Side-chain changes in an antibody Fv designed against a YodC family protein

The target was a YodC family protein from Gammaproteobacteria, with the sequence: MSVKFKDGTVVKLKSGGPDMTVNSYSSAYDLYLCRWFVSGEIKDEPFKEAELEEVSRKEVSLSVNQSLADY

Its binding site lay mainly on β-strands and mixed charged with hydrophobic side chains. The starting Fv was: VH: EVQLVQSGAEVKKPGASVKVSCKASGFTILSYLMHWVRQRPGQGLEWIGWIRPSSGITMFDPKFQGKARITVDASISTAYLELSRLRSDDTAVYYCSRGGLDYWGQGTLVTVSS VL: AVVMTQTPLSLPVTLGQPASISCKSSQSLLDVLGKNSLNWFQQRPGQSPKRLIYLASKRASGVPDRFSGSGSGTDFTLKISRVEAEDLGVYYCWQNIGLLGTFGQGTKLEIK

Backbone model:
Amino acid sequence: MSVKFKDGTVVKLKSGGPDMTVNSYSSAYDLYLCRWFVSGEIKDEPFKEAELEEVSRKEVSLSVNQSLADY
Amino acid sequence: EVQLVQSGAEVKKPGASVKVSCKASGFTILSYLMHWVRQRPGQGLEWIGWIRPSSGITMFDPKFQGKARITVDASISTAYLELSRLRSDDTAVYYCSRGGLDYWGQGTLVTVSS
Amino acid sequence: AVVMTQTPLSLPVTLGQPASISCKSSQSLLDVLGKNSLNWFQQRPGQSPKRLIYLASKRASGVPDRFSGSGSGTDFTLKISRVEAEDLGVYYCWQNIGLLGTFGQGTKLEIK
Repeated sequence: MSVKFKDGTVVKLKSGGPDMTVNSYSSAYDLYLCRWFVSGEIKDEPFKEAELEEVSRKEVSLSVNQSLADY
Repeated sequence: EVQLVQSGAEVKKPGASVKVSCKASGFTILSYLMHWVRQRPGQGLEWIGWIRPSSGITMFDPKFQGKARITVDASISTAYLELSRLRSDDTAVYYCSRGGLDYWGQGTLVTVSS
Repeated sequence: AVVMTQTPLSLPVTLGQPASISCKSSQSLLDVLGKNSLNWFQQRPGQSPKRLIYLASKRASGVPDRFSGSGSGTDFTLKISRVEAEDLGVYYCWQNIGLLGTFGQGTKLEIK
């Protein structure tokens, strides 16, 4: 089975929410660990593949610039 | 202000189960992982596991697989740790903490003795 | 599993002197954002743990600037520039690079 989202891929919940970066995928648990920043705090949470969609190339560029600026 | 308030001390016999609660206030529990950590008498901290309250997904240290169960009732902003088939070496203080381990409950002493 | 090894396990100190605690991980703690997933905690006698440092080097809110964290990858250090009586207790490192968190064994900081 190929991994749908590689490490470093920018994703978001299909239901809405912030852009997140895939940190790793665990095949043992079938979960993606995603990380993002909220008001200077790092957040990390696991998600199932079905919850996630890749952010488009255009949207990814805008979101990555904003996230780096918040650093 | 963020607070995590845990249920009171428990005394149990070997083979019993216990359910410890952790009530969150000052933040939305749906936005954070909730962790549980054990500390046996005179010992260090042991991470038990976490729950993602928005999805119910849980993760456990292999040592606690099948021993521990973590649940959340988001309607009352409360996380739970349930331990089954208690043994004397399960005697410990059990802490809840918010994701990032930035805020901690006061701890709940569970004593398992015959 | 990521193993966290702390040294020393016991650290006798003289008040007003510096203290240094080491934490080594069996795997790199660098994430895809270039941040180290390493945290330091203080537990005073009879109290719940308190986060001191996150992302290896960032002080948590309300933590005095005599505490500093450094290191990257697998080797990390917590330093106290001048130990005060309130600093006595046990210090733990904790990693959260993946789905499973792991604490170090703890370092007890105590008066000589």

All structures and outcomes described here were predicted by a model, and none was measured experimentally. Residues were numbered sequentially along each chain. Initially, VH faced the region around target Glu45 and Pro46, and VL that around target Asn23 and Arg35. Each mutant was made from and compared with the best design so far, termed the working design.

When VH tyrosine 32 to histidine was introduced, the predicted complex was tighter, and the change was kept. Both rings only grazed target Lys43 and Glu45. Elsewhere, VH Asp102 no longer lay near the like charge of target Glu41, which may have eased repulsion.

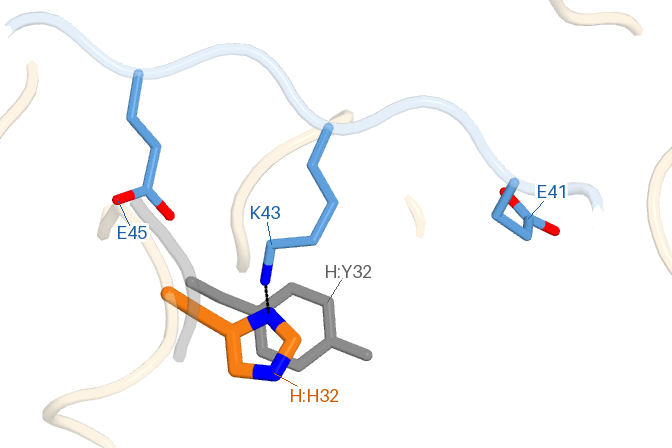
VH tyrosine 32 (gray) to histidine (orange), with target Glu41, Lys43 and Glu45 in blue. Dashes in these pictures mark polar contacts in a single prediction; the description keeps to bonds found in a majority of the models.

Computed binding for VH leucine 33 to valine with VL leucine 33 to serine was far weaker. The VH leucine had rested against target Glu45 and Pro46, and the VL leucine against target Thr21. The mutant could not be placed reliably and was discarded; either smaller side chain may have sacrificed packing.

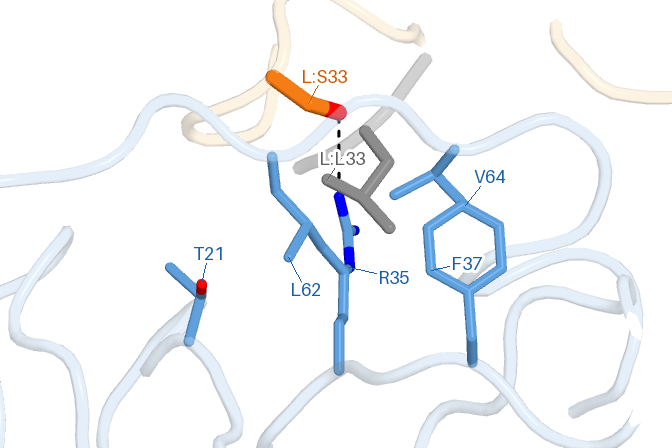
VL leucine 33 to serine, with target Thr21, Arg35 and Phe37.

Binding was evaluated for VL isoleucine 97 to proline, which was predicted to hurt it. The isoleucine backbone had hydrogen-bonded to target Asn23. Proline restricts the backbone and lacks an amide hydrogen, so it may have distorted CDR-L3, although the rejected mutant's geometry was uncertain.

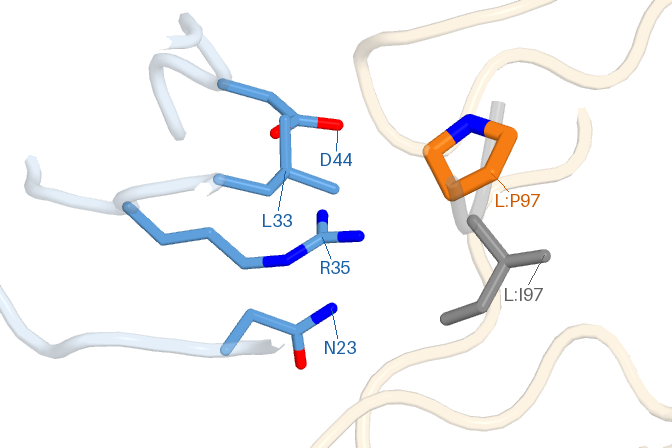
VL isoleucine 97 to proline, with target Asn23 and Arg35.

When VL asparagine 96 to isoleucine was introduced, the modelled complex was much weaker, and asparagine stayed. It had made a backbone hydrogen bond with target Arg35. No dependable arrangement emerged for the mutant, whose branched, nonpolar side chain perhaps suited these charged surroundings poorly.

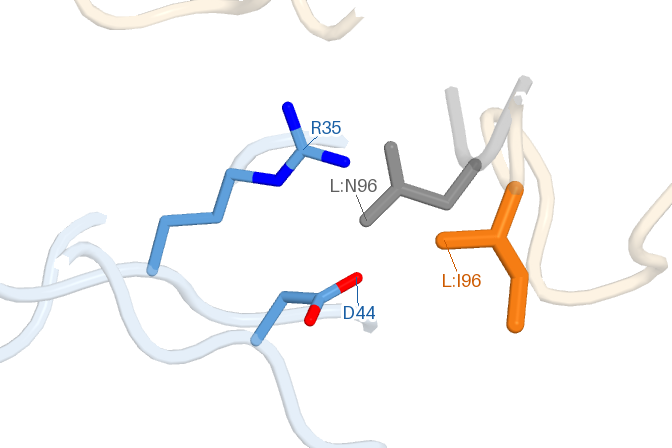
VL asparagine 96 to isoleucine, overlaid on the earlier pose, with target Arg35 and Asp44.

For VL leucine 55 to phenylalanine with VL leucine 100 to isoleucine, computation gave far weaker binding. Leu55 had lain against target Ile42, while Leu100 had only brushed target Tyr29. The mutant's contacts were unresolved and neither change was tested alone, so the cause remained open. Both leucines were retained.

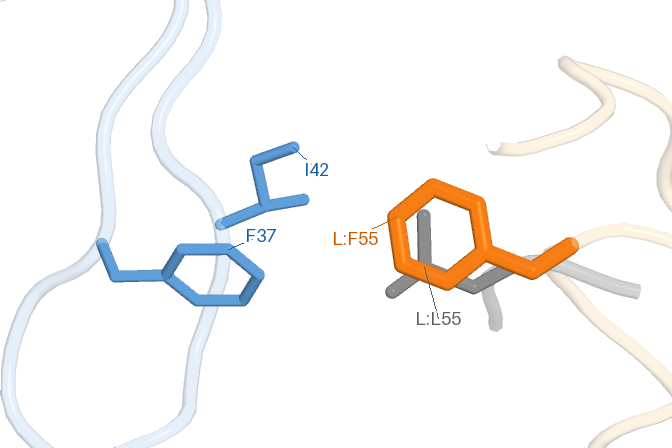
VL leucine 55 to phenylalanine, with target Phe37 and Ile42.

On evaluation, VL isoleucine 97 to leucine hurt predicted binding and was dropped. Leucine preserved the backbone hydrogen bond to target Asn23 and added another to target Arg35, so the contacts did not explain the loss.

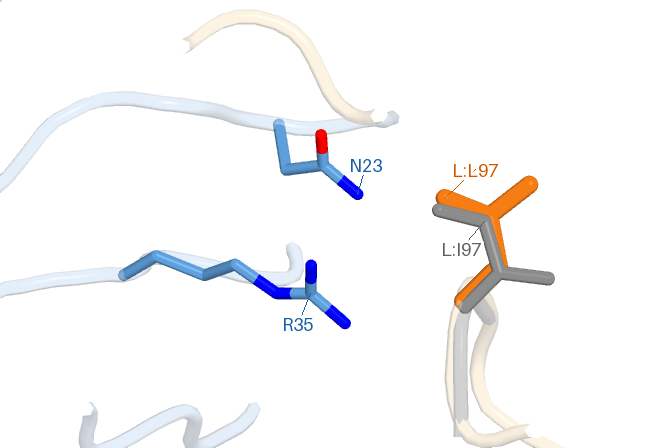
VL isoleucine 97 to leucine, with target Asn23 and Arg35.

When VL leucine 33 to arginine and VL leucine 55 to tryptophan were introduced, the predicted complex was weaker. The leucines had met target Thr21 and Ile42, respectively. A positive charge near target Arg35 or excess bulk beside Ile42 could have been responsible, but the discarded mutant gave no trustworthy structure.

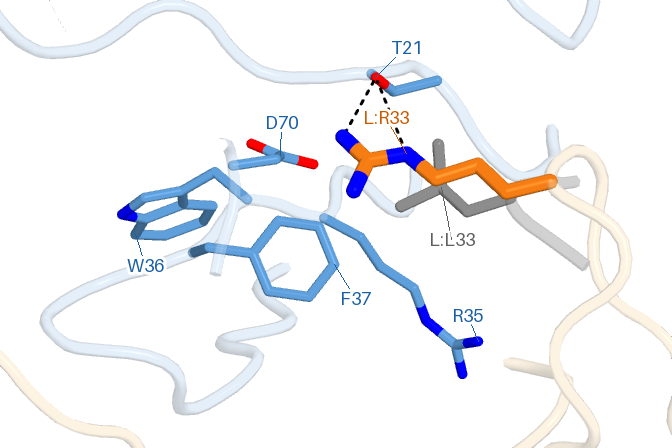
VL leucine 33 to arginine, with target Thr21, Arg35 and Phe37.

Computed binding for VH serine 55 to alanine was tighter, and this mutant became the working design. The CDR-H2 serine had made no consistent contact, whereas alanine lightly touched target Glu51. Removing a hydroxyl with no target partner may have lowered the cost of displacing water, though so faint a contact explained little.

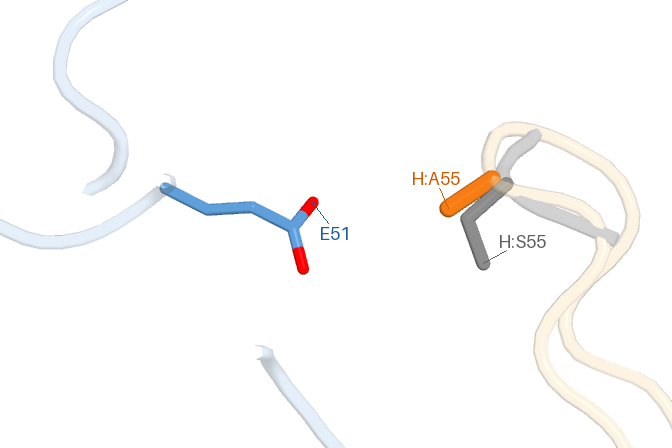
VH serine 55 to alanine, with target Glu51.

Binding was evaluated for VH arginine 52 to glutamine, which was predicted to hurt it severely. This CDR-H2 arginine had formed a salt bridge with target Glu51, hydrogen-bonded to the backbone of target Pro46 and lain along Pro46 and Phe47. Glutamine, shorter and neutral, could not supply the salt bridge. The mutant lacked a credible placement and was rejected.

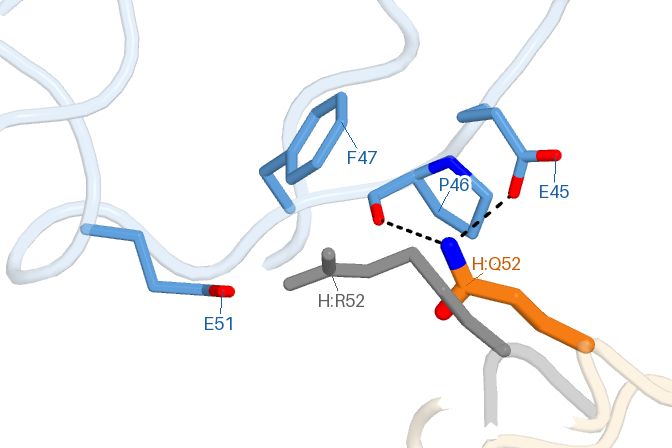
VH arginine 52 to glutamine, with target Pro46, Phe47 and Glu51.

When VH leucine 33 to alanine and VH isoleucine 57 to glycine were introduced, the modelled complex was far weaker, and neither was kept. Leu33 had covered target Glu45 and Pro46, and Ile57 target Leu31 and Lys48. Both truncations removed nonpolar surface, but their separate effects were unknown and the new contacts uncertain.

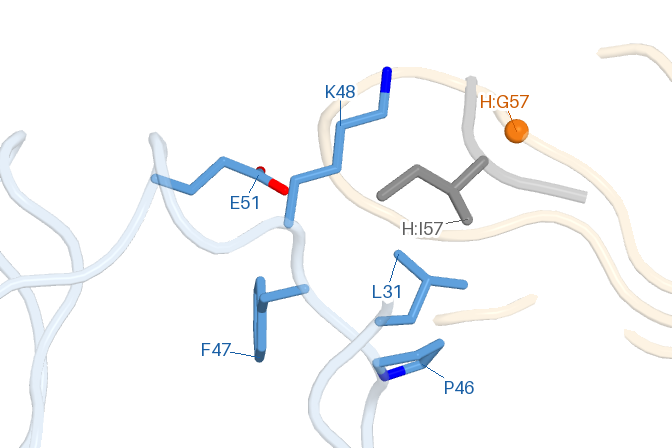
VH isoleucine 57 to glycine, with target Leu31, Pro46 and Lys48.

For VH arginine 52 to tyrosine, computation gave much weaker binding, and arginine remained. The mutant had no well-defined position on the target. An aromatic ring might have packed against target Pro46 and Phe47, but it offered no positive charge for target Glu51.

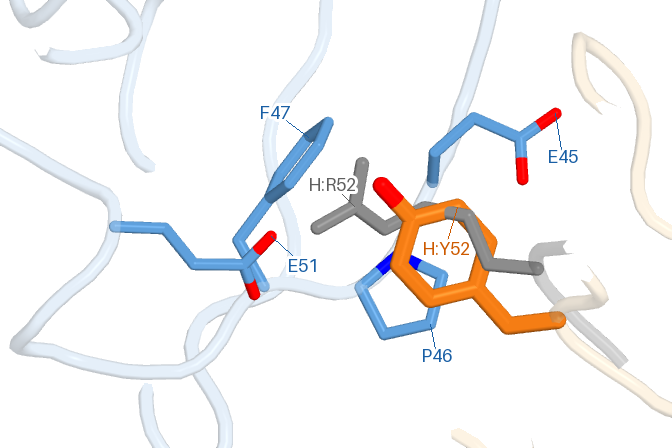
VH arginine 52 to tyrosine, with target Pro46, Phe47 and Glu51.

Evaluated together, VH serine 31 to lysine and VL leucine 33 to phenylalanine helped predicted binding, and both were carried forward. Lysine preserved the serine's backbone hydrogen bond to target Lys43. Where leucine had met target Thr21, phenylalanine also reached Arg35, Phe37 and Ile42, making its broad ring the likelier, though unproven, contributor. Meanwhile, VL Val32 shifted its contact from target Asp7 to Thr21, and VH Asp102 again approached target Glu41.

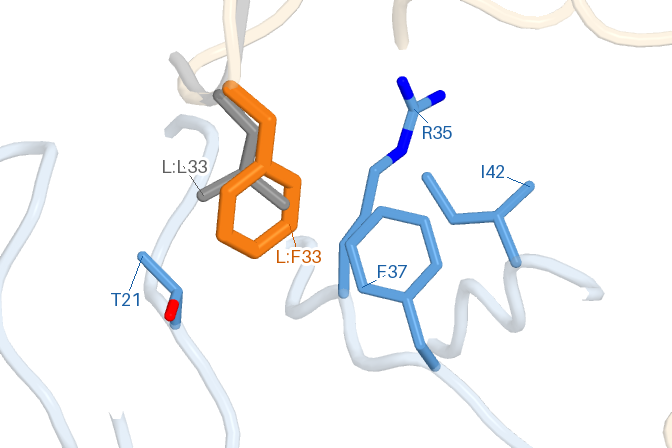
VL leucine 33 to phenylalanine, with target Thr21, Arg35, Phe37 and Ile42.

When VH leucine 33 to proline and VL serine 37 to alanine were introduced, the predicted complex was far tighter, and both entered the working design. Proline kept the contact with target Glu45 but not Pro46, while alanine gave up the serine's hydrogen bond and only skimmed target Arg35. VH Lys31 also lost its bond to target Lys43. In exchange, VH Trp50 reached target Glu45, VH Met59 target Leu31, and VL Phe33 target Trp36. The interface may thus have settled more closely, through either change or both.

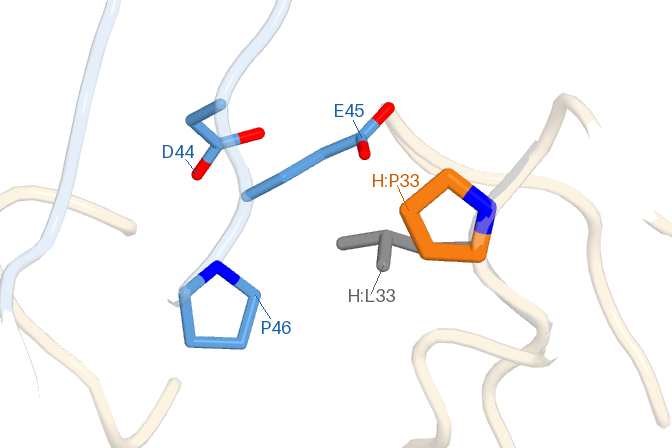
VH leucine 33 to proline, with target Asp44, Glu45 and Pro46.

Computed binding for VL phenylalanine 33 to lysine with VL tyrosine 54 to phenylalanine was far weaker. The former replaced the ring lying against target Arg35, Trp36 and Phe37 with a positive charge, and the latter removed the hydroxyl of a framework tyrosine that had hydrogen-bonded to target Glu41. Either could have mattered. The mutant could not be positioned with confidence and was set aside.

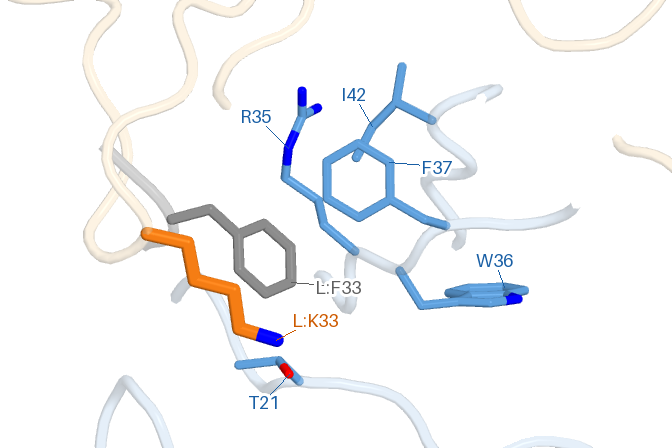
VL phenylalanine 33 to lysine, overlaid on the earlier pose, with target Arg35, Trp36 and Phe37.

Binding was evaluated for VH arginine 52 to isoleucine with VL valine 32 to aspartate, which were predicted to hurt it greatly. Arginine had by then paired with both target Glu45 and Glu51, and valine had nestled against target Thr21 and Asn23. Lost salt bridges or a partly buried carboxylate were plausible causes, though the rejected mutant's interface was undefined.

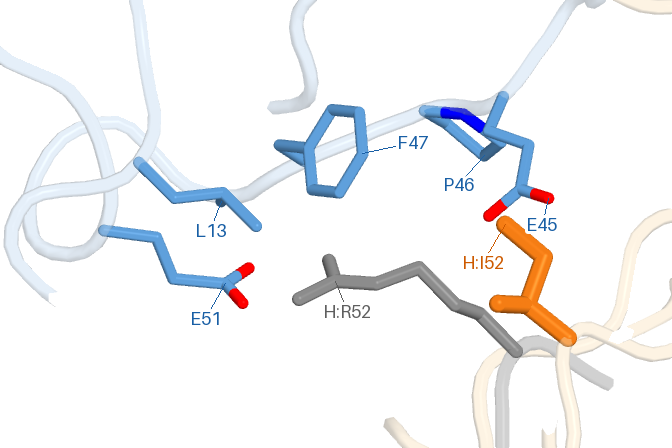
VH arginine 52 to isoleucine, with target Glu45, Pro46 and Glu51.

When VL glycine 98 to alanine was introduced, predicted binding was about the same, and glycine was retained. Both residues made only marginal contact with target Leu33. VL Asn96 gained contact with target Asp44, perhaps offsetting the loss of contact between VL Leu55 and target Phe37 and of the hydrogen bond between VL Ile97 and target Asn23.

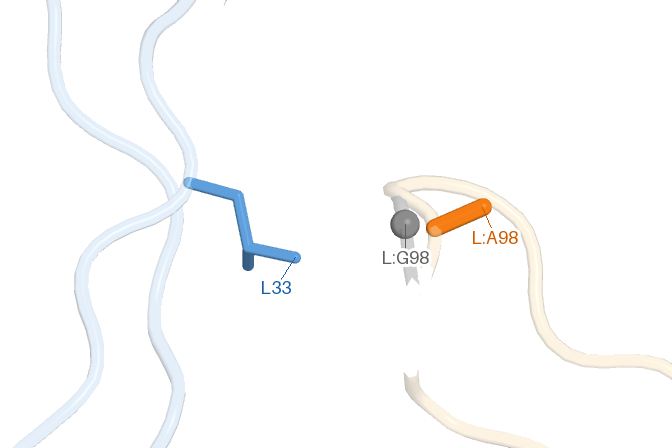
VL glycine 98 to alanine, with target Leu33.

For VL valine 32 to isoleucine with VL isoleucine 97 to alanine, computation gave far weaker binding, and neither was adopted. Both original residues had made backbone hydrogen bonds with target Asn23. Enlarging one side chain or shrinking the other may have upset that fit, but no reliable model showed how.

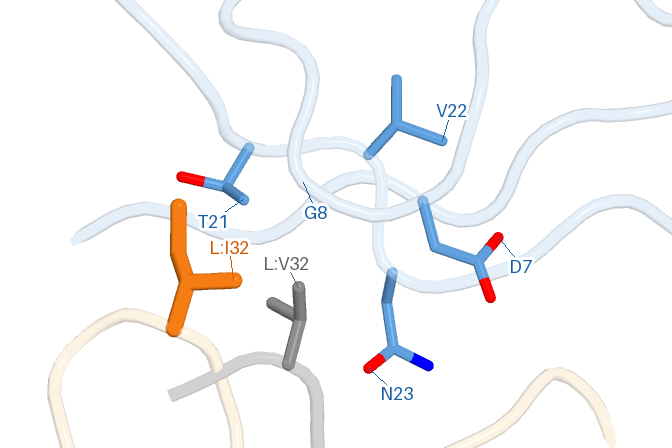
VL valine 32 to isoleucine, with target Thr21 and Asn23.

On evaluation, VH proline 33 to phenylalanine greatly hurt predicted binding and was rejected. Proline had sat against target Glu45, where a large aromatic ring may have lacked room, although the mutant's placement was in doubt.

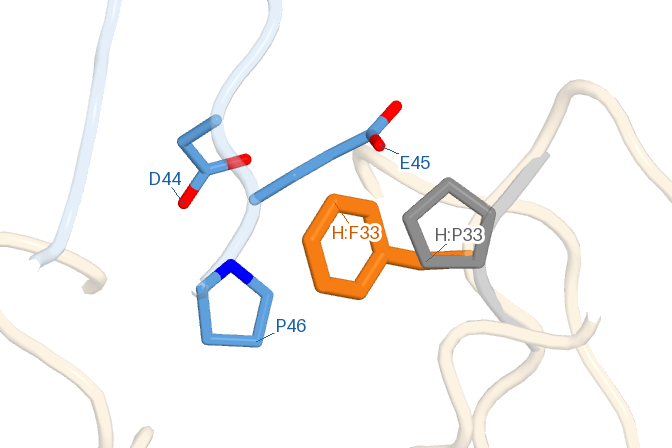
VH proline 33 to phenylalanine, overlaid on the earlier pose, with target Asp44, Glu45 and Pro46.

The best design overall carried VH Lys31, His32, Pro33 and Ala55 with VL Phe33 and Ala37. Its interface was modelled confidently, and it was predicted to bind far better than the starting Fv. Its sequence was: VH: EVQLVQSGAEVKKPGASVKVSCKASGFTILKHPMHWVRQRPGQGLEWIGWIRPSAGITMFDPKFQGKARITVDASISTAYLELSRLRSDDTAVYYCSRGGLDYWGQGTLVTVSS VL: AVVMTQTPLSLPVTLGQPASISCKSSQSLLDVFGKNALNWFQQRPGQSPKRLIYLASKRASGVPDRFSGSGSGTDFTLKISRVEAEDLGVYYCWQNIGLLGTFGQGTKLEIK

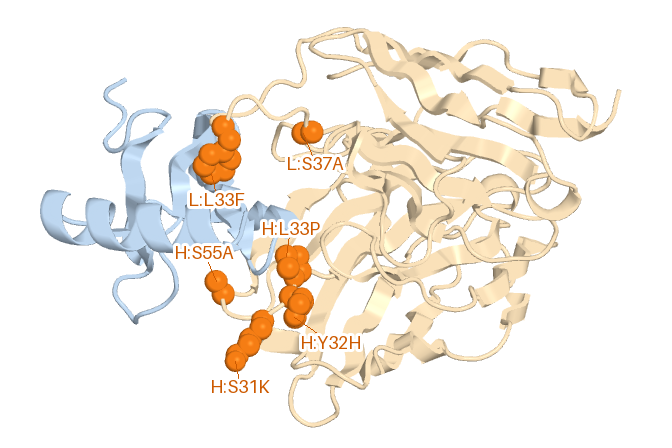
The final complex, with the target pale blue, the binder pale orange and the changed side chains as orange spheres.

Taken together, the predictions favored a binder that complemented the target's charges and covered the nonpolar surface between them. VH position 52 called for arginine facing target Glu45 and Glu51, while VL Asp31 paired with target Arg35, and VL Arg51 and Tyr54 engaged target Glu41. Hydrophobic VH Trp50, Ile57 and Met59 and VL Leu99 covered the patch formed by target Tyr29, Leu31 and Pro46. An aromatic ring at VL 33, proline at VH 33 and alanine at VL 37 were also favored, although each arrived alongside another change, whereas VH His32 and Ala55 helped individually. The predictions argued against neutral replacements for VH Arg52, aromatic bulk at VH 33, and substitution of VL Asn96 or Ile97. On the less direct evidence of paired changes, they also disfavored polar or charged side chains at VL 32 and 33, large rings at VL 55, and truncation of VH Ile57.